# Fitting an antibody to a charged helical surface

The target, a DUF4286 family protein from Alphaproteobacteria, presents a mostly helical site where lysines and acidic residues lie among a few hydrophobic side chains. Covering such a surface strips water from charged groups, and a binder must repay that cost through favorable interactions.

Target sequence: MKYARVINIELKSSQDLEIFYKKWEKWLPENMPKAVSRTLVRTSPNSTLMMAVYESEEIAESAREVVQKFFDLASEHMHDVVELHGEVMLD

Starting antibody Fv: VH: QVQLVQSGAEVKKPGSSVKVSCKASGGTFEDYAINWVRQAPGQGLEWMGGIGVLRGNTNYAQKFQGRVTITADKSTSTAYMELSSLRSEDTAVYYCARGEEEDEDYGRGLAVWGQGTTVTVSS VL: QSVLTQPPSASGTPGQRVTISCSGSSSDMDDLDLNWYQQLPGTAPKLLIYDDNKRPSGVPDRFSGSKSGTSASLAISGLQSEDEADYYCAAFDIFTEISVFGGGIKLTVL

Modelled complex:
């Protein structure tokens, strides 16, 4: 069963969002497990929403651990994080 | 369109300090990092350090750590670079530089440069 | 800190394609943002390439950048006499926020 993670991130400023994105862009190819899809949306000048779909809940859980390492590295840019996850019901 | 205008040429003695100013106009000051780059006569470009104006965070090249101080004043849209314990090898042109406005997101590329400030250190 | 190495000089003739290299000494360049600058005599540097391969507005498409492994390249096609200048690569590490310039390369157009 495919499994999704949805992460809403509030950054401290629009400049912090730009820096956060560039750091993520460099982090992702070398560190994250393969996703079925990964979409990052700028929802406001200071906000992003990421949805990643994985082939299984097990892969999605391993991705959580790697994303947390990235958040630790980029924490100076971040204000708040809300994470949701669940089985994909329609795709 | 952002412009960077630097303070005038300086002649200094060894062991003294110099403080170069960099005034920004025509754009948003606090959203961009200001970088300082120097060039000794006949030599290449050398990055000294930079400041994120919004947060005031600074980063310095290892070579200058402990001798350089970079600051910014949001109220006057002016950045400063102070280099202490001057030596003859600090004779150079000192540039401030930054990225461009949002219409063209040049990343961390330095699209806008000041005119340069010549600092001469001689005994 | 990272060190960027460039050959001291290069040459070409009008109309040719020249490639100018830039090598990292201590790490894979995947974590670095590469920029290229042109400096004409007596002037401040001009940004030619940012984020490895992107051109600012006003820079002709005959200038192109690339990055692979431990090296980066600036290619100039259709070489013109006006391209005679010093060229610098520069790397930015977004995680440390440290920048470094290469030593520069003098391009002569014969």

Residues are numbered sequentially along each chain, not by an antibody convention. All structures and binding outcomes here are computed, and none rests on experiment.

Each variant carries one or more swaps and is compared with the parent, the best design so far. The first parent is the starting Fv, which has no reliable predicted placement on the target.

## 1. Heavy Y32E and light D30F

With heavy Y32E and light D30F, the binder is predicted to underperform the parent. CDR-H1 trades an aromatic ring for a negative charge, while CDR-L1 does the reverse. Neither design docks convincingly, so no contact explains the difference. Both swaps are dropped.

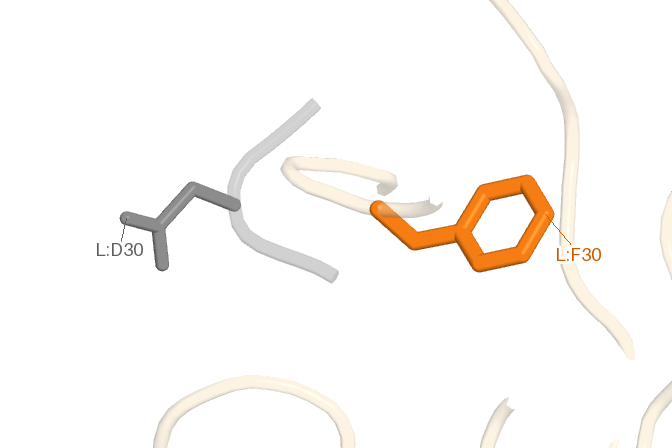
Light D30F, with the old side chain gray and the new one orange; target residues, blue in close-ups, are too distant to appear here. Here and below, any dashes link polar atoms that lie close in one sampled model; the text counts only contacts that most of the models share.

## 2. Light F95Y

What light F95Y does, in essence, is reduce predicted binding. Tyrosine keeps the aromatic ring in CDR-L3 and adds a hydroxyl, which is costly to bury without a hydrogen-bond partner. With both poses uncertain, that explanation is only a possibility. The phenylalanine stays.

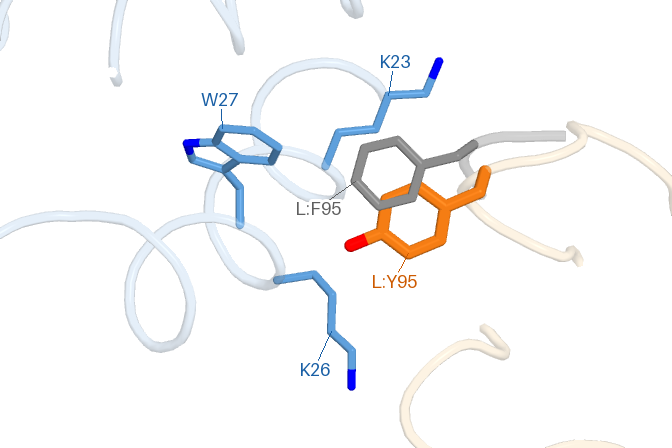
Light F95Y with target Lys23, Lys26 and Trp27.

## 3. Heavy D31L and light F95W

What heavy D31L and light F95W do to modelled binding is weaken it. A CDR-H1 acid becomes hydrophobic and the CDR-L3 ring grows larger, yet the added nonpolar surface produces no dependable pose. The parent is unchanged.

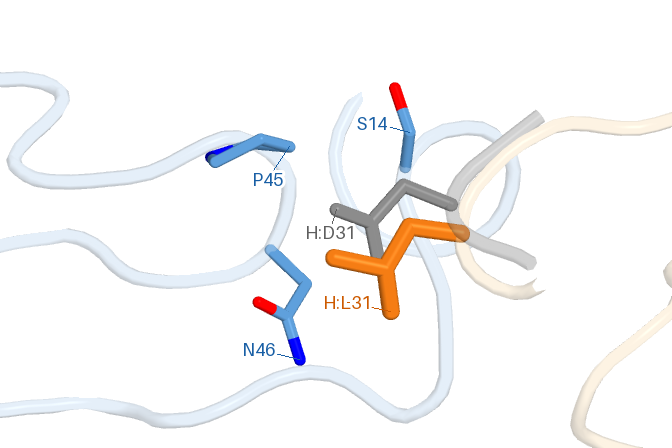
Heavy D31L with target Ser14, Pro45 and Asn46.

## 4. Heavy E102D and D105F, light L32F and F92W

Assessed with heavy E102D and D105F plus light L32F and F92W, the binder falls below the parent in predicted binding. One CDR-H3 acid shortens and another becomes aromatic, while CDR-L1 and CDR-L3 gain bulk. The placement remains unresolved, and the four effects cannot be separated. The set is discarded.

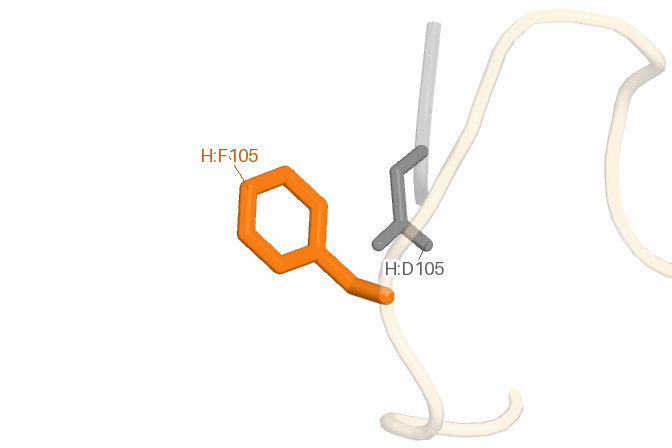
Heavy D105F, with no target residue near enough to draw.

## 5. Heavy Y32F and G107Q, light D33F and I94T

The net effect of heavy Y32F and G107Q with light D33F and I94T is to lower computed binding. CDR-H1 loses a hydroxyl, CDR-H3 a flexible glycine and CDR-L1 a charge, while CDR-L3 becomes more polar. No trustworthy contacts are available to interpret, and the parent stands.

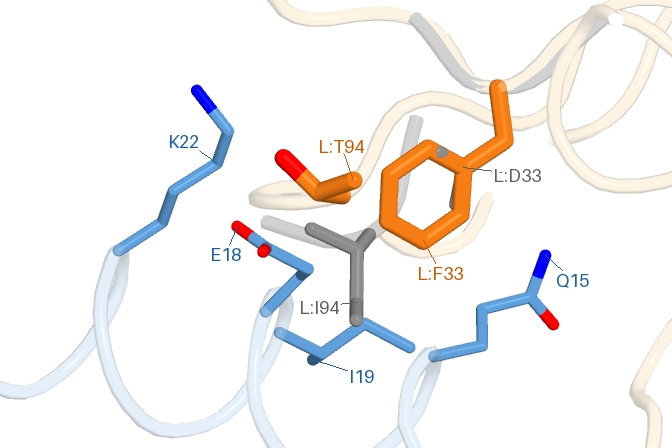
Light I94T and D33F with target Gln15, Glu18, Ile19 and Lys22.

## 6. Heavy D31S, light D30G, L32I and D51I

What heavy D31S and light D30G, L32I and D51I do to predicted binding is weaken it. Aspartates disappear from CDR-H1, CDR-L1 and CDR-L2, and a CDR-L1 leucine gives way to its isomer. This broad removal of negative charge leaves the pose as uncertain as before, and nothing is kept.

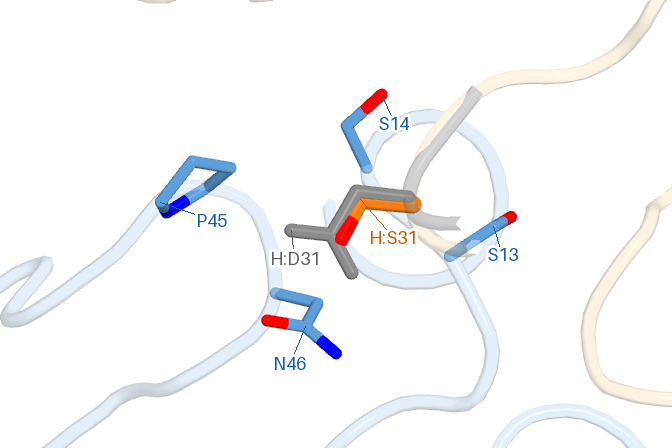
Heavy D31S with target Ser13, Ser14, Pro45 and Asn46.

## 7. Light L32Y

Carrying light L32Y alone, the binder is expected to underperform the parent. A larger, partly polar ring replaces an aliphatic side chain in CDR-L1. Neither complex is defined well enough to reveal a cause, and the leucine remains.

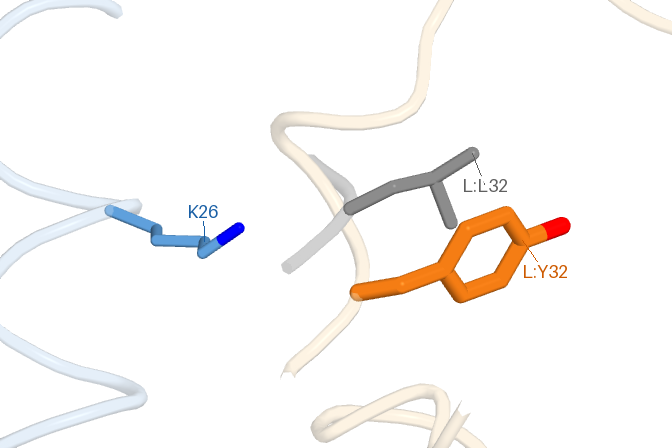
Light L32Y with target Lys26.

## 8. Heavy N57T and D105F

What heavy N57T and D105F do, in essence, is boost predicted binding. The Fv now adopts a credible pose, with heavy Phe105 of CDR-H3 resting against target Gln15, Glu18 and Ile19. Heavy Thr57 of CDR-H2 makes no lasting contact.

A ring plausibly suits this patch because it can cover target Ile19 without bringing another negative charge toward Glu18. However, neither swap is isolated, and D105F also appears in the unsuccessful variant 4, so the credit belongs to the pair. This variant becomes the parent.

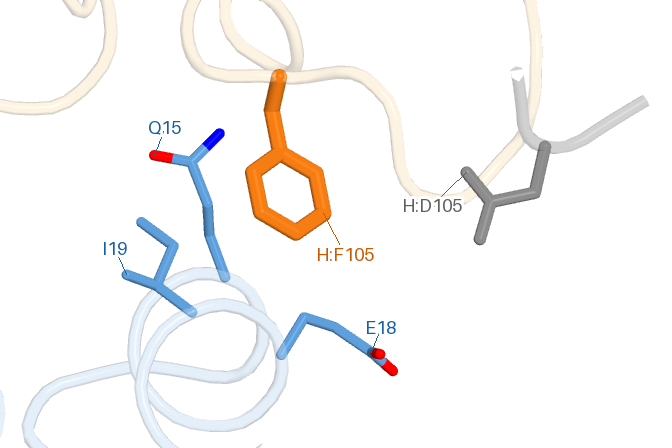
Heavy D105F with target Gln15, Glu18 and Ile19.

## 9. Light D51W and F95Q

What light D51W and F95Q do to modelled binding is weaken it sharply. In the parent, light Asp51 of CDR-L2 forms a salt bridge with target Lys22, and light Phe95 lies against target Lys23 and Lys26. The variant can no longer be placed reliably.

Lysine offers both a charged tip and a hydrocarbon stem. These swaps remove a partner for each, which may explain the size of the loss. Neither is kept.

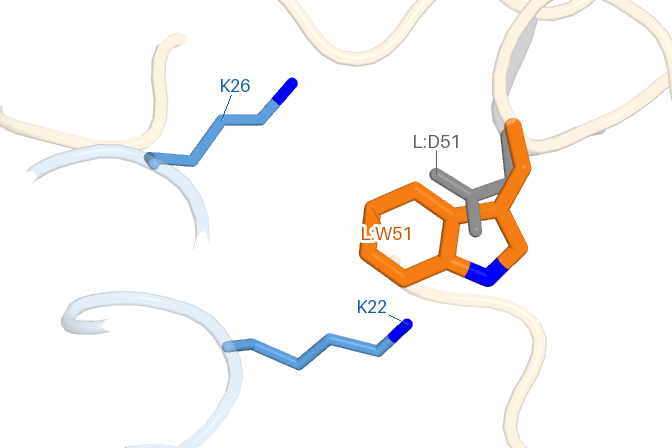
Light D51W with target Lys22 and Lys26.

## 10. Heavy D103L and F105G

With heavy D103L and F105G, the binder is predicted to fall far short of the parent. Heavy Asp103 has no persistent contact to lose, whereas glycine at 105 deletes the ring covering target Gln15, Glu18 and Ile19. The defined pose disappears. Lost packing and a looser CDR-H3 are likely causes, although D103L may contribute. The parent stands.

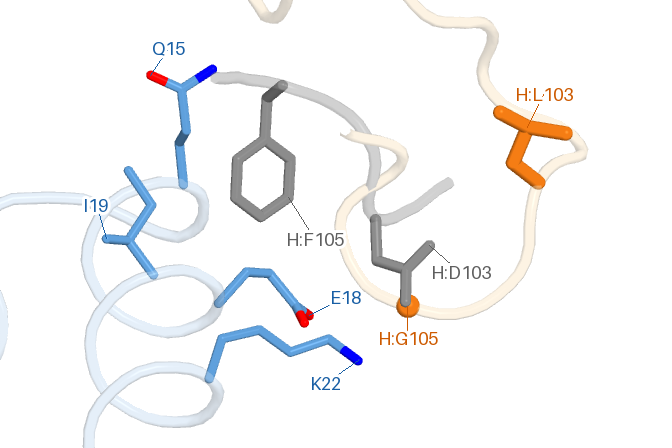
Heavy F105G and D103L with target Gln15, Glu18, Ile19 and Lys22.

## 11. Heavy T28K and G52R, light M29I and D31I

The net effect of heavy T28K and G52R with light M29I and D31I is to raise computed binding. Where heavy Gly52 makes no steady contact, arginine reaches from CDR-H2 to lie against target Ile19 and form a salt bridge with Glu76. Its long stem and charged end seem well matched to this mixed surface.

Heavy position 28 and light position 29 stay off the target, and light position 31 still only grazes target Lys26. Elsewhere, light Phe95 gains packing against target Trp27, Phe70 and Leu73, while light Asp30 loses a backbone hydrogen bond to target Lys26. The arginine is a plausible contributor but is not tested alone. All four swaps pass into the new parent.

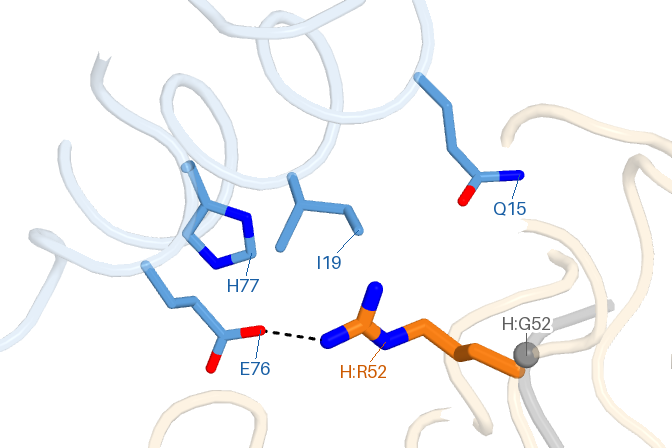
Heavy G52R with target Gln15, Ile19, Glu76 and His77.

## 12. Heavy E30T, D103P and F105Q, light I94W

What heavy E30T, D103P and F105Q and light I94W do to predicted binding is weaken it. Heavy position 30 brushes target Gln15 either way, and heavy Pro103 exchanges a marginal contact with target Lys22 for packing against Glu18. Heavy Gln105 loses the phenylalanine's contact with target Gln15.

Light Trp94 meets target Ile19 and Lys22 instead of Lys23, and neighboring light Phe95 loses target Lys26. The new contacts apparently fail to repay those surrendered, and the swaps are dropped.

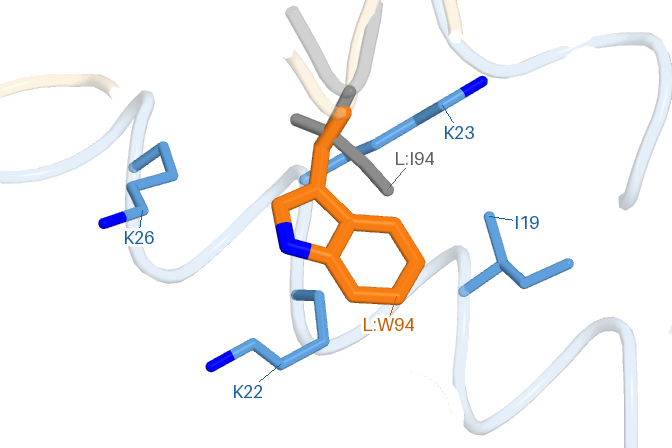
Light I94W with target Ile19, Lys22, Lys23 and Lys26.

## 13. Heavy R55H and light I31D

Assessed with heavy R55H and light I31D, the binder is predicted to perform much like the parent. In CDR-H2, the histidine replaces a salt bridge to target Asp16 with a hydrogen bond, perhaps an adequate substitute. Light Asp31 gives up a faint contact with target Lys26 and sits near the like-charged target Glu30. Light Phe95 also loses target Trp27 and Phe70, with little net consequence. The parent is retained.

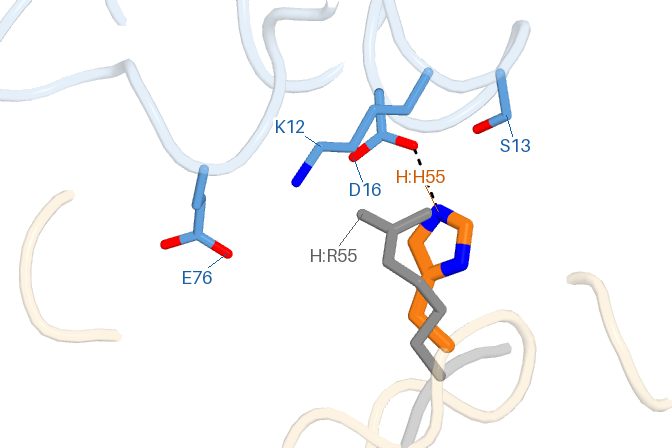
Heavy R55H with target Lys12, Ser13, Asp16 and Glu76.

## 14. Light I31D

What light I31D does by itself is leave predicted binding about as it is. A glancing contact with target Lys26 again gives way to an acid near target Glu30, where water may screen the repulsion. Read alongside variant 13, this suggests that heavy R55H is also roughly neutral. The parent keeps its isoleucine.

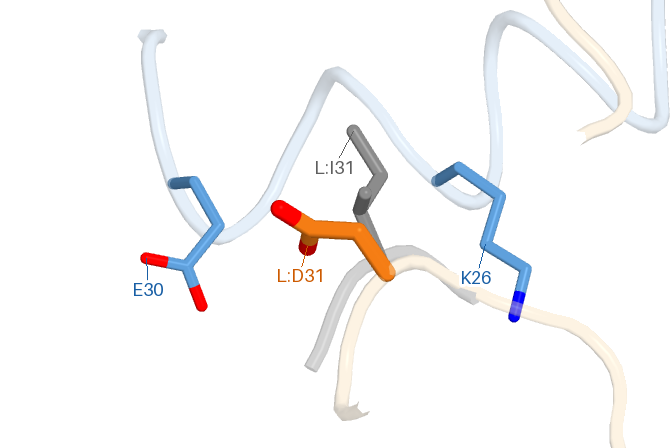
Light I31D with target Lys26 and Glu30.

## 15. Heavy E104L

What heavy E104L does to modelled binding is strengthen it. The CDR-H3 glutamate has no stable partner, whereas leucine settles against target Gln15 and Ile19. A nonpolar side chain can presumably cover this patch without the cost of dehydrating a carboxylate.

The effects extend further: heavy Phe105 gains packing against target Lys22, and light Glu97 against target Lys23. Like-charge encounters vanish between light Lys67 and target Lys26 and between light Glu97 and target Glu76, although light Phe95 loses target Phe70. As the only swap, E104L earns the credit, and this variant becomes the parent.

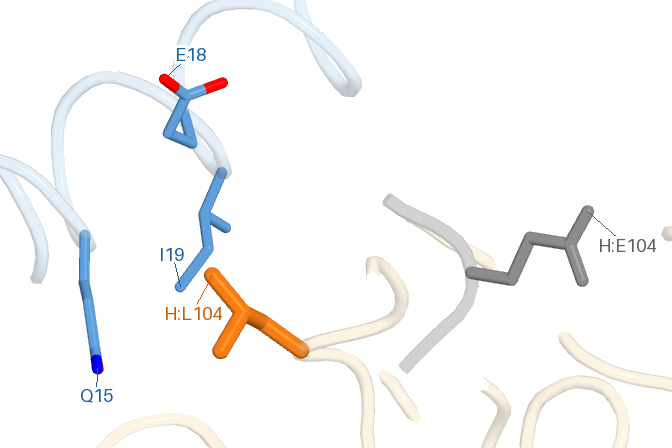
Heavy E104L with target Gln15, Glu18 and Ile19.

## 16. Heavy K28T and D103L, light L32D and L34I

With heavy K28T and D103L plus light L32D and L34I, the binder is predicted to underperform the parent by a wide margin. None of these positions steadily engages the target in the parent, and afterward only light Asp32 grazes target Lys26.

The damage appears indirect. Both like-charge encounters relieved in variant 15 return, light Phe95 loses target Leu73, and light Glu97 loses its packing against target Lys23. Altered loop shape could be responsible, but the contacts single out no swap. All are discarded.

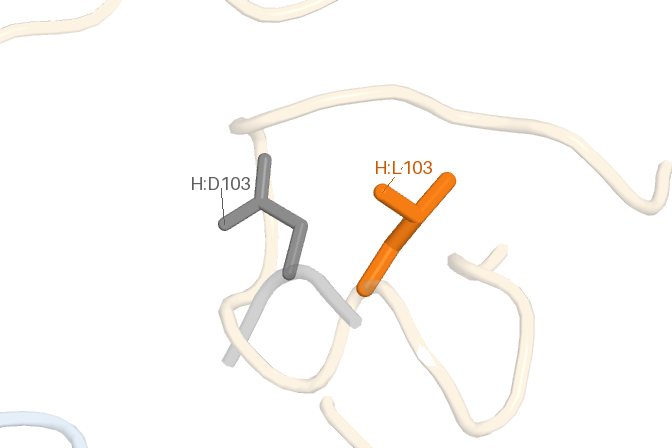
Heavy D103L, with no target residue near enough to draw.

## 17. Heavy L54V and L104N, light D33W and I94V

The net effect of heavy L54V and L104N with light D33W and I94V is to cut computed binding severely. In the parent, both heavy leucines touch target Gln15, and Leu104 also covers target Ile19. Light Asp33 forms a salt bridge with target Lys26, while light Ile94 lies along target Lys22, Lys23 and Lys26.

The variant has no dependable pose. Shortening two hydrophobic side chains, making another polar and removing a paired charge probably undermines both chains' contacts at once. The parent stands.

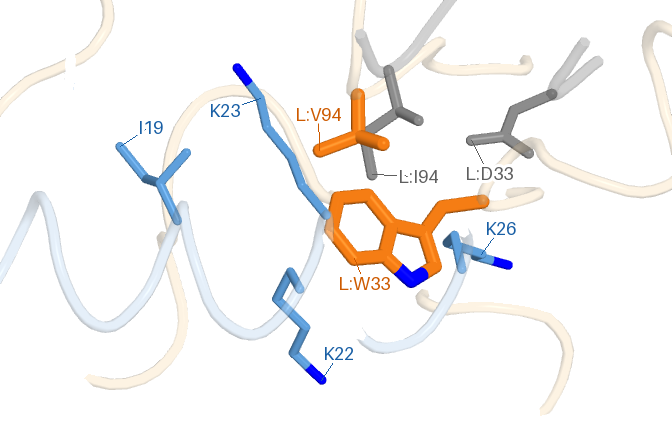
Light I94V and D33W with target Ile19, Lys22, Lys23 and Lys26.

## 18. Heavy E30S, E101Q, E102D and R108Y

What heavy E30S, E101Q, E102D and R108Y do to predicted binding is leave it roughly unchanged. In CDR-H1, the backbone hydrogen bond between heavy Glu30 and target Gln15 fades to a slight touch with serine. In CDR-H3, heavy Asp102 just reaches target Lys22, while positions 101 and 108 remain unengaged. These positions seem comparatively tolerant, but the swaps bring no advantage and are not kept.

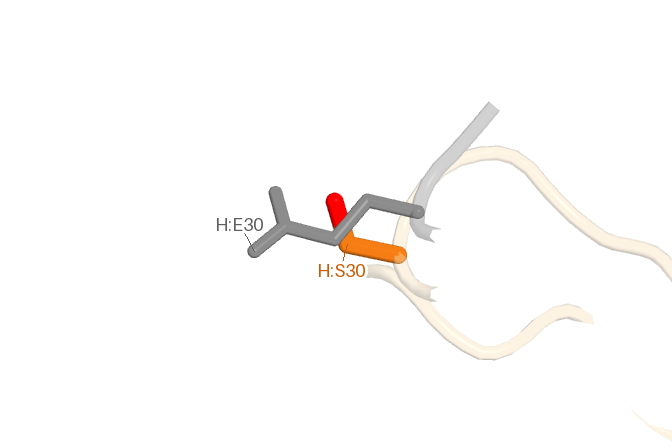
Heavy E30S, with no target residue close enough to appear.

## The resulting design

The best design overall is variant 15, carrying heavy T28K, G52R, N57T, E104L and D105F with light M29I and D31I. It ranks far above the start in predicted binding, though confidence in its interface is only moderate.

Final sequence: VH: QVQLVQSGAEVKKPGSSVKVSCKASGGKFEDYAINWVRQAPGQGLEWMGGIRVLRGTTNYAQKFQGRVTITADKSTSTAYMELSSLRSEDTAVYYCARGEEEDLFYGRGLAVWGQGTTVTVSS VL: QSVLTQPPSASGTPGQRVTISCSGSSSDIDILDLNWYQQLPGTAPKLLIYDDNKRPSGVPDRFSGSKSGTSASLAISGLQSEDEADYYCAAFDIFTEISVFGGGIKLTVL

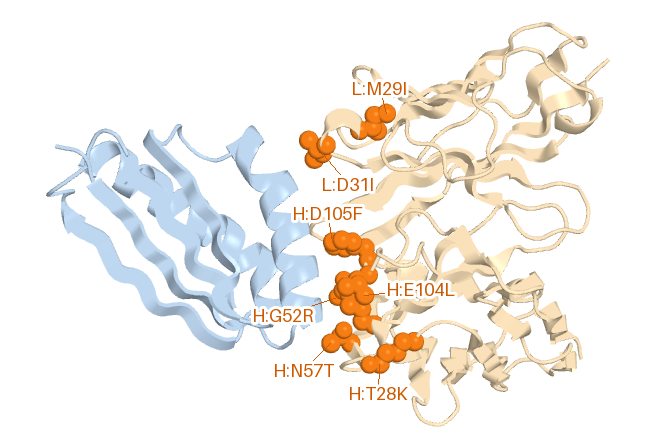
The whole final complex, with the target pale blue, the binder pale orange and side chains that differ from the start as orange spheres.

## What this target wants from a binder

The predictions favor hydrophobic cover around target Gln15 and Ile19, supplied by leucines at heavy 54 and 104 and an aromatic ring at heavy 105. Among these, only heavy Leu104 is supported by a single-swap comparison. Beside that patch, they favor positive or hydrogen-bonding partners for the target's acids. Heavy Arg52 pairs with target Glu76, and heavy Arg55 with target Asp16 and Glu76, despite lying near target Lys12. Histidine appears acceptable at heavy 55.

On the light chain, the favored arrangement engages both parts of the target's lysines. Light Asp33 and Glu97 form salt bridges with target Lys26 and Lys23, respectively. Aliphatic light Ile94 and aromatic light Phe95 lie along the lysine side chains, with the ring extending to target Trp27 and Leu73.

The predictions disfavor tyrosine at light 95, at least in the starting Fv. They also disfavor combinations that shrink the packing residues, make them polar, or replace lysine-paired acids at light 33 or 51 with bulky hydrophobic groups. Even loop positions without target contacts call for caution, since changing several together can disturb the modelled interface elsewhere.